A binder for this site on the Lewinellaceae acyl carrier protein had to deal with mixed chemistry. Leucines, a valine and a phenylalanine lay among aspartates and arginines on helices and loops, so covering the greasy side chains also meant accommodating charges of both signs.

Target sequence: MTNTTIQAPVSRSASLMHNLSTELRVPGHRLQSFTRLKDDLFLDPMDIKLLIAGLESKLEFYLTDEEMAQIETVGDIQTFFLR

Starting nanobody: EVQLVESGGGLVQPGRSLTLSCAASGFTFSTSRLGWYRQAPGKQRELVAAISPTYPMYADSVKGRFTISRDNAKNSIYLQMNSLRPEDTALYYCAKLPDGLLVAAFEEHWEYWGQGTQVTVSS

Structure prediction before any mutation:
């Protein structure tokens, strides 16, 4: 019973949001899809790059330069990492 | 010990300008993340502007009117406030984010605060 479904997509969303919450030191309920990384969280462009690089490494999923340039909100992160 | 000392507040008429200063000591200034908060009577403190070592960021309510800057040689940050309005009336605080924290938006993340300088915008 079990082992491959434990690694199933159900945990990908939770894993992404857990890693985001941990890296930012922000409770998950304050990270809504509409939350703007720069204008709501006050992250500078380097912080955003480092945040995304950490997520890429942890989730073993890598964005293109074009996808990286389109990230403005938590929802954008969700869109690219959960597809 | 970390110290932050604000100055430059005062009474001004609507539409005028003021520059606030914050002199800092007790930490490595050039790599620090600093910011300005304000608290109007009866309201919660709110972030006005923040600055990383290289990048300024602003609350929506002040974009286009306020400019934050830093001068590493003087260990100081500044807030240039143009086109002042009565709703900008508040006690303005300089604050420092602890090393290793990135998100400036949440007041509880800021551990070091100045005493504040009063800005009053009134006819």
């Amino acid at each position: 019973m079990t082992n491959t479904t434990i690694q199933a997509p159900v945990s990908r969303s939770a894993s992404l949001m857990h890693n985001l919450s941990t890296e930012l030191r922000v409770p998950g309920h304050r990270l809504q899809s509409f939350t703007r990384l720069k204008d709501d969280l006050f992250l500078d462009p380097m912080d955003i790059k480092l945040l995304i690089a950490g997520l890429e490494s942890k989730l073993e999923f890598y964005l293109t330069d074009e996808e990286m340039a389109q990230i403005e909100t938590v929802g954008d992160i969700q869109t690219f990492f959960l597809r | 010990e970390v110290q932050l000392v604000e100055s430059g507040g005062g009474l001004v008429q609507p539409g005028r300008s003021l520059t606030l200063s914050c002199a800092a000591s007790g930490f490595t200034f050039s790599t620090s993340r600093l910011g300005w908060y304000r608290q109007a009577p009866g309201k919660q403190r709110e972030l006005v502007a923040a600055i990383s070592p290289t990048y300024p960021m602003y609350a929506d309510s002040v974009k286009g009117r306020f400019t934050i800057s830093r001068d590493n040689a003087k260990n100081s940050i500044y807030l240039q406030m143009n086109s002042l309005r009565p709703e900008d009336t508040a006690l303005y605080y300089c604050a420092k984010l602890p090393d290793g924290l990135l998100v400036a938006a949440f007041e509880e993340h800021w551990e070091y605060w100045g005493q504040g300088t009063q800005v009053t915008v009134s006819s």

Every gain, loss and tie described here, like every structure, was computed rather than measured. Numbering is sequential along each chain, with no antibody scheme, and all mutations were in the binder. Each candidate was built on the current lead, initially the starting nanobody.

Grafting M57Q, L101I and F106Y onto the current lead left its predicted grip about the same. In CDR2, methionine had rested against target F42, L43 and D44; glutamine kept F42 and hydrogen-bonded to the backbone of K38 and L43. In CDR3, I101 drew away from target R25, while Y106 kept the phenylalanine's partners. Gains and losses may have cancelled, and nothing was carried forward.

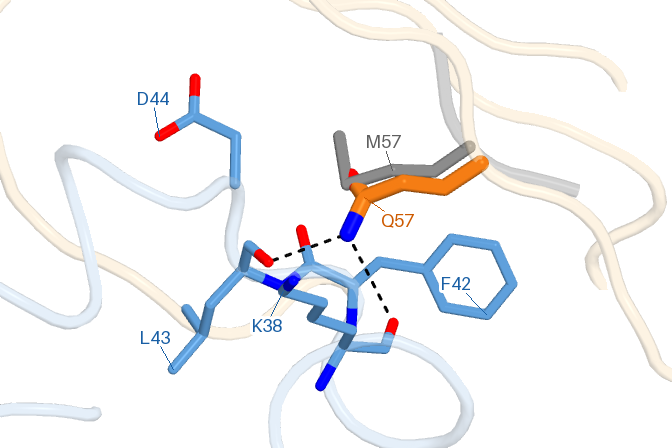
M57Q, with the old side chain gray, the new one orange, and target K38, F42, L43 and D44 blue. Each close-up shows one of several predicted models, with close polar atoms joined by dashes; the text goes by what most predictions agree on, which may be fewer bonds.

For E108L, the call was that predicted binding was sharply down. This CDR3 glutamate had formed a salt bridge with target R30, which leucine cannot do. The candidate could not be placed reliably on the target, suggesting that the charge pair helped anchor the loop.

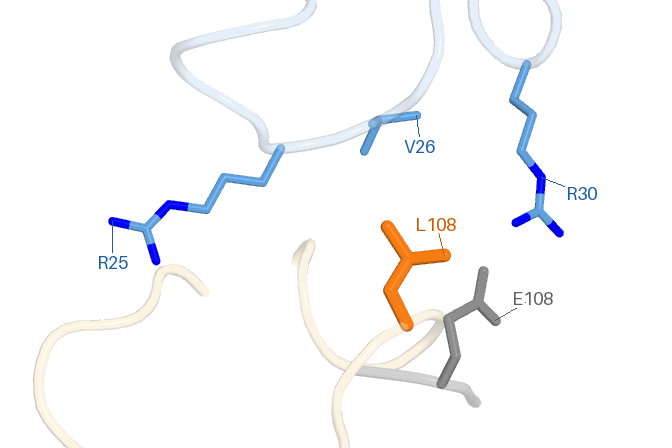
E108L laid onto the earlier pose, beside target R25, V26 and R30.

With A104G included, the binder was expected to track the current lead closely. The CDR3 alanine had made a backbone hydrogen bond with target L41 and leaned on F42. Glycine only grazed both, so those contacts seemed dispensable, though the lead kept its alanine.

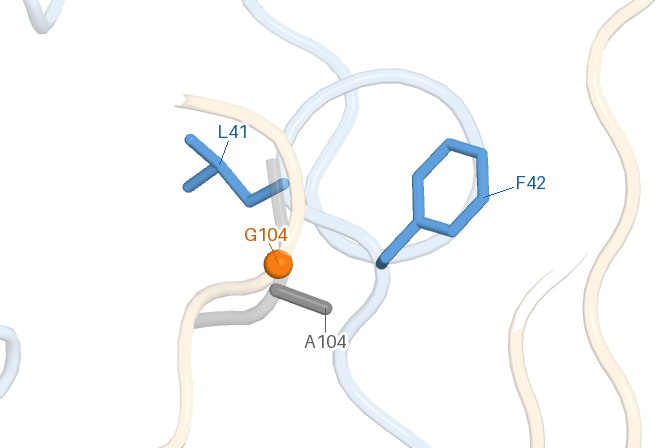
A104G beside target L41 and F42.

Of the current lead and the H109L candidate, neither was the clearly better predicted binder. Histidine and leucine alike merely brushed target R25 and V26 from CDR3, so there was probably little to lose. Histidine stayed.

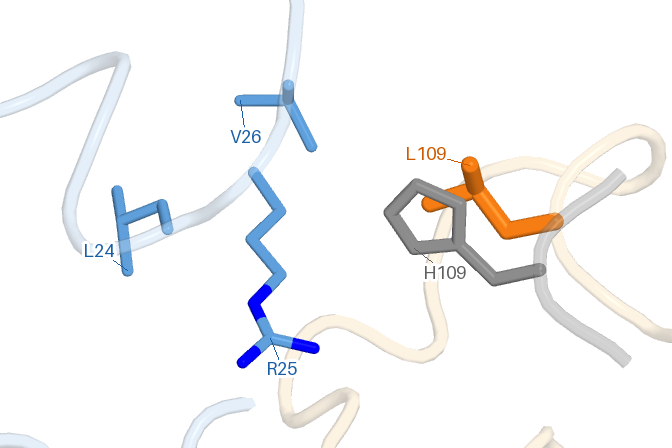
H109L near target L24, R25 and V26.

The modelled interaction suffered badly under M57W, L101W and V103M. Binder M57 had lain over target F42, L43 and D44, L101 against R25, and V103 among L24, V26 and L41. No trustworthy complex emerged. Larger side chains may have crowded these surfaces, but no single mutation could be blamed.

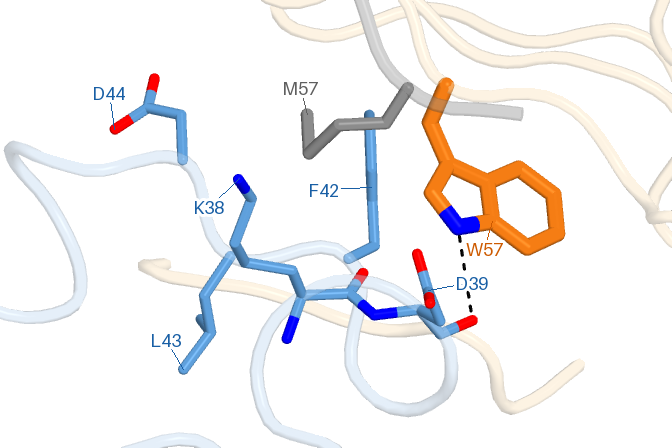
M57W with target K38, D39, F42, L43 and D44.

With S52N, Y55H and V103F introduced, predicted affinity fell steeply. In CDR2, S52 had hydrogen-bonded to target D44, and Y55 had bonded to target K38 while covering D44 and P45. Phenylalanine may have been too bulky for the hydrophobic seat of binder V103, but without a dependable pose the cause remained open.

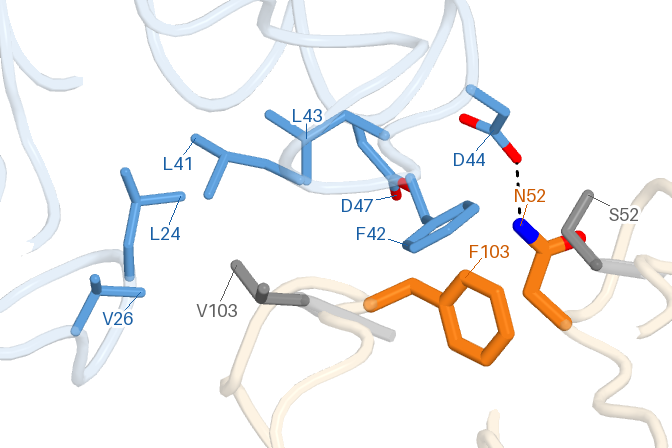
V103F and S52N with target L24, V26, L41, D44 and their neighbours.

Putting Y55P alone into the current lead greatly loosened its predicted grip, and the binder found no settled position. Proline could replace neither the ring's cover over target D44 and P45 nor the hydrogen bond to K38. Its constrained backbone may also have distorted CDR2.

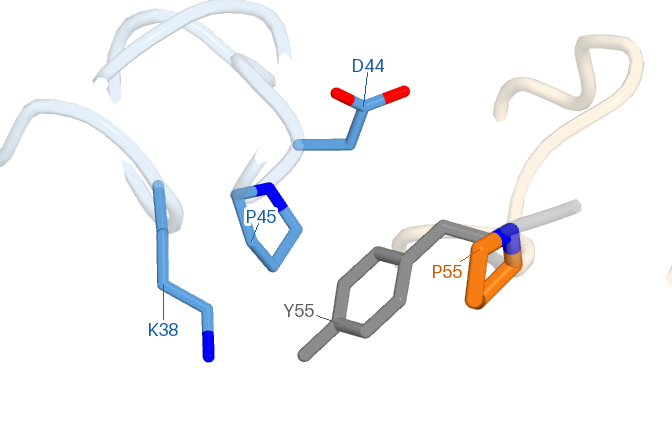
Y55P beside target K38, D44 and P45.

The call for Y55R, L101W and F106Y was a large drop in predicted binding, with no credible arrangement to inspect. Arginine would have brought positive charge toward target K38, and tryptophan extra bulk toward target R25. F106Y had already appeared in a neutral candidate, making the other two likelier suspects.

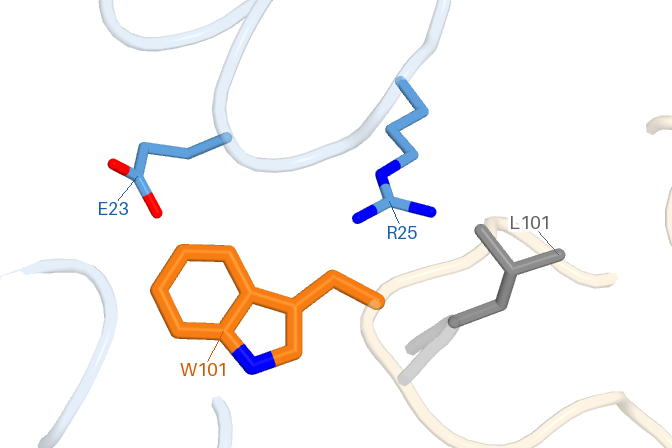
L101W superimposed on the earlier pose, near target E23 and R25.

Carrying R33Y, A105L and F106V, the binder was expected to underperform the current lead by a wide margin. Tyrosine removed the CDR1 charge that had paired with target D44 and D47. Binder A105 and F106 had both lain against target L41, with F106 also reaching V26 and R30. The new geometry was uncertain, so lost charge and altered packing were both plausible causes.

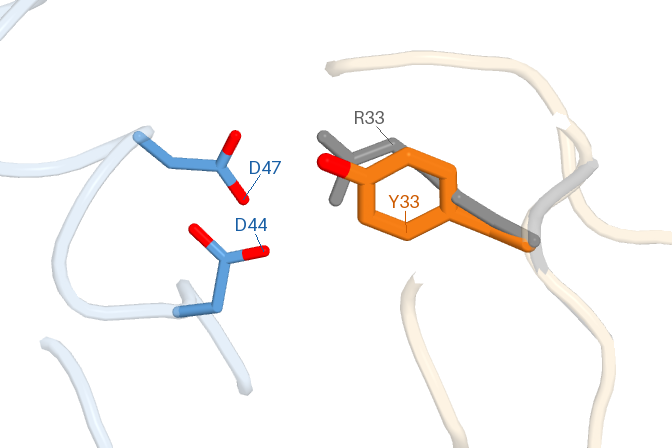
R33Y laid onto the earlier pose, with target D44 and D47.

Between the current lead and the candidate with Y55Q, L102I and F106W, the better predicted binder was the lead. Q55 only skimmed the surface that tyrosine had covered. In CDR3, residue 102 moved from target D47 to L50 and L51, and residue 106 traded target L41 for P27. Binder R33 and M57 also let go of target D44, so a looser hold there may have outweighed the new packing.

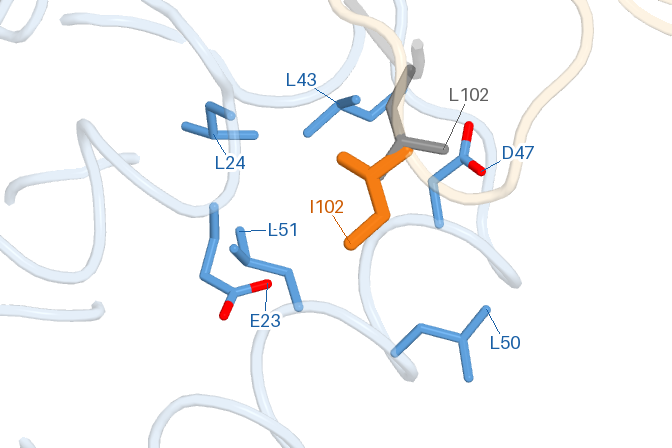
L102I among target L24, L43, D47, L50 and L51.

The computed interaction was essentially unaffected by S52N, which was not kept. Asparagine preserved serine's hydrogen bond to target D44, although binder R33 lost its salt bridge to that aspartate. This tolerance pointed toward Y55H, V103F or the combination as the trouble in the earlier triple mutation.

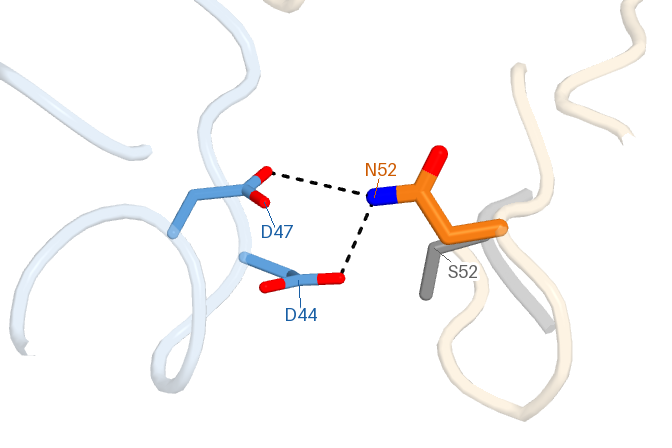
S52N beside target D44 and D47.

With W110Y introduced, predicted affinity rose, and this candidate became the current lead. Neither aromatic residue made lasting contact with the target, so the effect was probably indirect, through the seating of CDR3. Binder V103 now reached target L43, while A105 gained a backbone hydrogen bond with target L41 and took over from binder A104 against target F42.

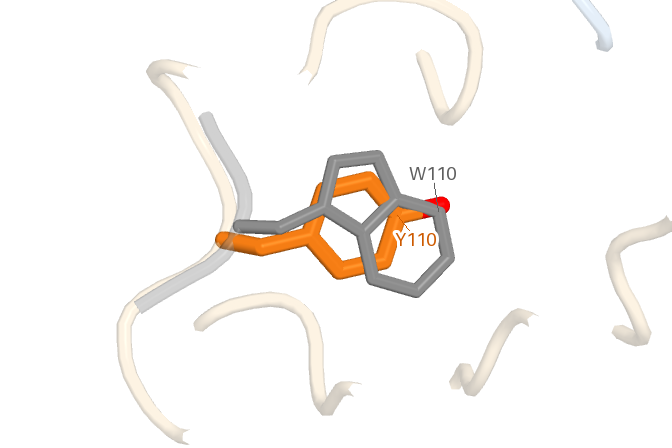
W110Y, with no target residue near enough to be drawn.

Grafting A50S, Y55R and A59V onto this lead's CDR2 loosened its predicted grip. Residue 50 still only brushed target F42, while V59 came to rest on it. R55 kept the tyrosine's packing on target D44 and P45 but put its charge near K38. That repulsion may have contributed, as may the loss of binder V103's contact with target L43.

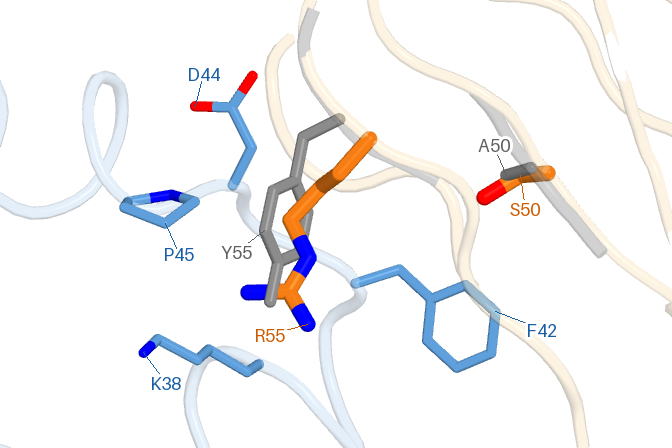
Y55R and A50S with target K38, F42, D44 and P45.

For R33Y, L101W and A105K, predicted binding was far down, and no reliable complex formed. Binder R33 had paired with target D47, L101 had touched R25, and A105 had sat close against L41 and F42, an awkward place for a long, charged lysine. R33Y and L101W had each appeared in poor candidates before, but never alone.

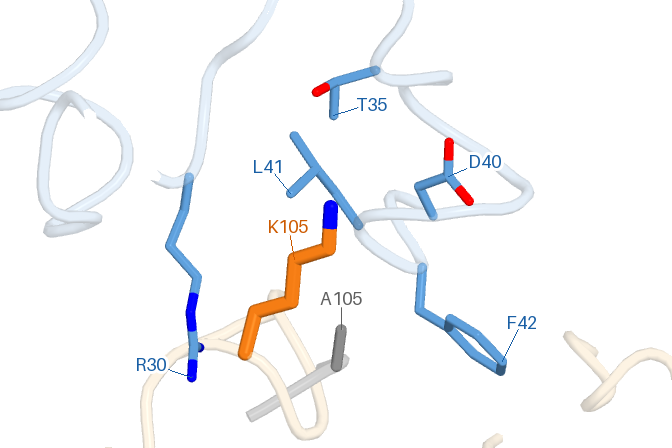
A105K overlaid on the earlier pose, near target R30, D40, L41 and F42.

With R33K, M57Q and P98R included, the binder was expected to outbind the current lead by a large margin, and all three were carried forward. K33 kept the salt bridge to target D47. Q57 stayed on target F42 and added hydrogen bonds to the backbone of K38 and L43, a job suited to its amide. In CDR3, R98 had no persistent target contact, like the proline before it. Glutamine's bonds were the visible gain, but they had also formed in a neutral candidate, so the contacts did not fully explain the jump.

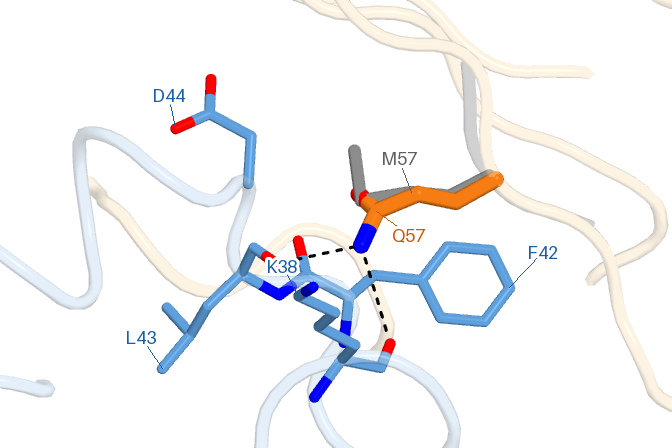
M57Q against target K38, F42, L43 and D44.

Of the new lead and the candidate with Q57G, V103L and H109F, the lead was by far the better predicted binder. Glycine gave up glutamine's hydrogen bonds. Binder H109 had by now acquired a bond to the backbone of target R25, which phenylalanine exchanged for packing on V26. L103 added target L43 to its partners, but binder A105 lost its backbone bond with target L41. Extra hydrophobic contact apparently did not repay the lost polar bonds.

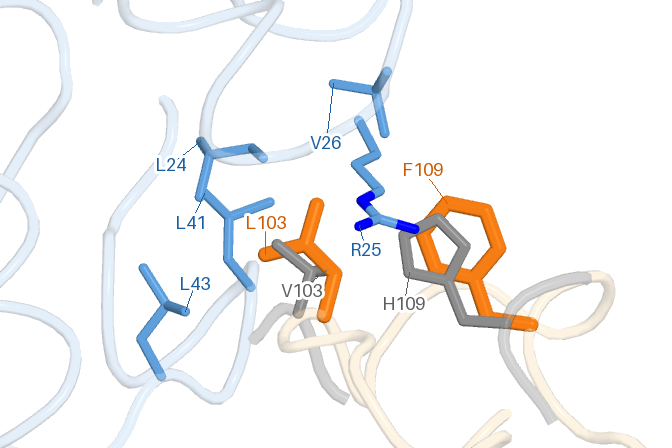
V103L and H109F with target L24, R25, V26, L41 and L43.

The modelled interaction suffered heavily with Y58F, L101I and L102D. Residue 58 in CDR2 remained at the fringe of target F42. Residue 101 swapped packing on target R25 for a backbone hydrogen bond to it and reached L50 and L51. L102 had lain against target D47, where an aspartate would probably be repelled, and D102 scarcely made contact. CDR3 appeared to shift, parting binder E108 from target R30 and bringing binder R98 near the like charge of target R25.

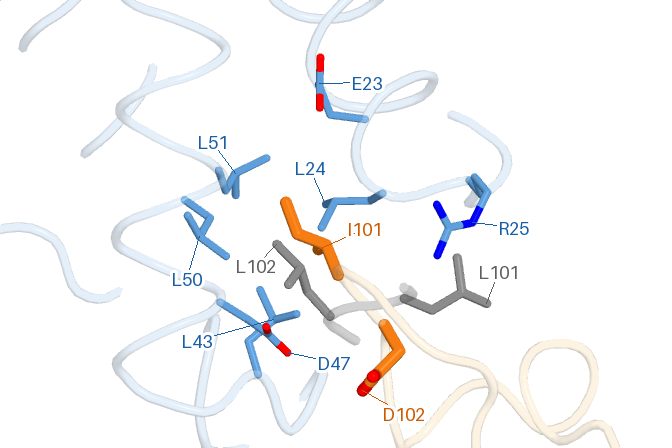
L101I and L102D, with the old binder laid onto the new pose, near target R25, L43, D47, L50 and L51.

The best design overall carried R33K, M57Q, P98R and W110Y. It was predicted to bind far better than the starting nanobody, with a confidently modelled interface.

Final sequence: EVQLVESGGGLVQPGRSLTLSCAASGFTFSTSKLGWYRQAPGKQRELVAAISPTYPQYADSVKGRFTISRDNAKNSIYLQMNSLRPEDTALYYCAKLRDGLLVAAFEEHYEYWGQGTQVTVSS

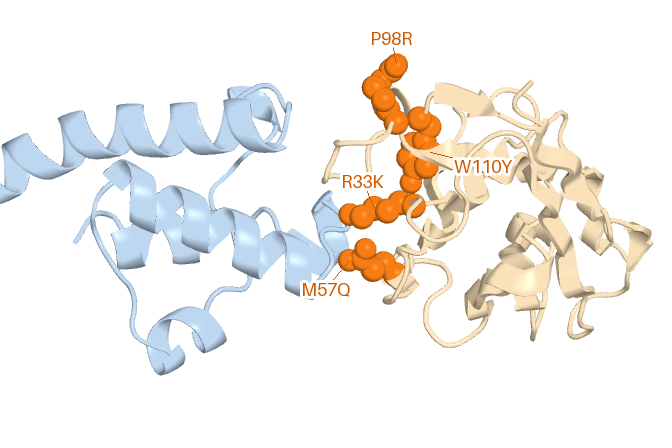
The whole final complex, with the target pale blue, the binder pale orange and the mutated side chains as orange spheres.

The predictions favored a binder that covered the target's hydrophobic residues and hydrogen-bonded to its backbone. In CDR3, that meant a compact V103 and an aromatic F106 over target V26 and L41, with small residues at 104 and 105 pairing with the backbone of L41. Binder L47, A50 and Q57 gathered around target F42, with the glutamine also bonding to nearby backbone. Target D44 suited a small hydrogen-bonding residue at 52 and tyrosine at 55. Complementary charges completed the interface: binder K33 with target D47, E108 with R30, and the untested D60 with R36 and K63 with D39. Tyrosine was preferred to tryptophan at 110, despite making no steady contact.

The predictions most clearly disfavored leucine in place of the acid at 108 and proline at 55, and every other replacement of Y55 also came in a weaker candidate. On the less certain evidence of combined mutations, they argued against tyrosine at 33, glycine or tryptophan at 57, tryptophan at 101, an acid at 102, and larger side chains at 103 or 105.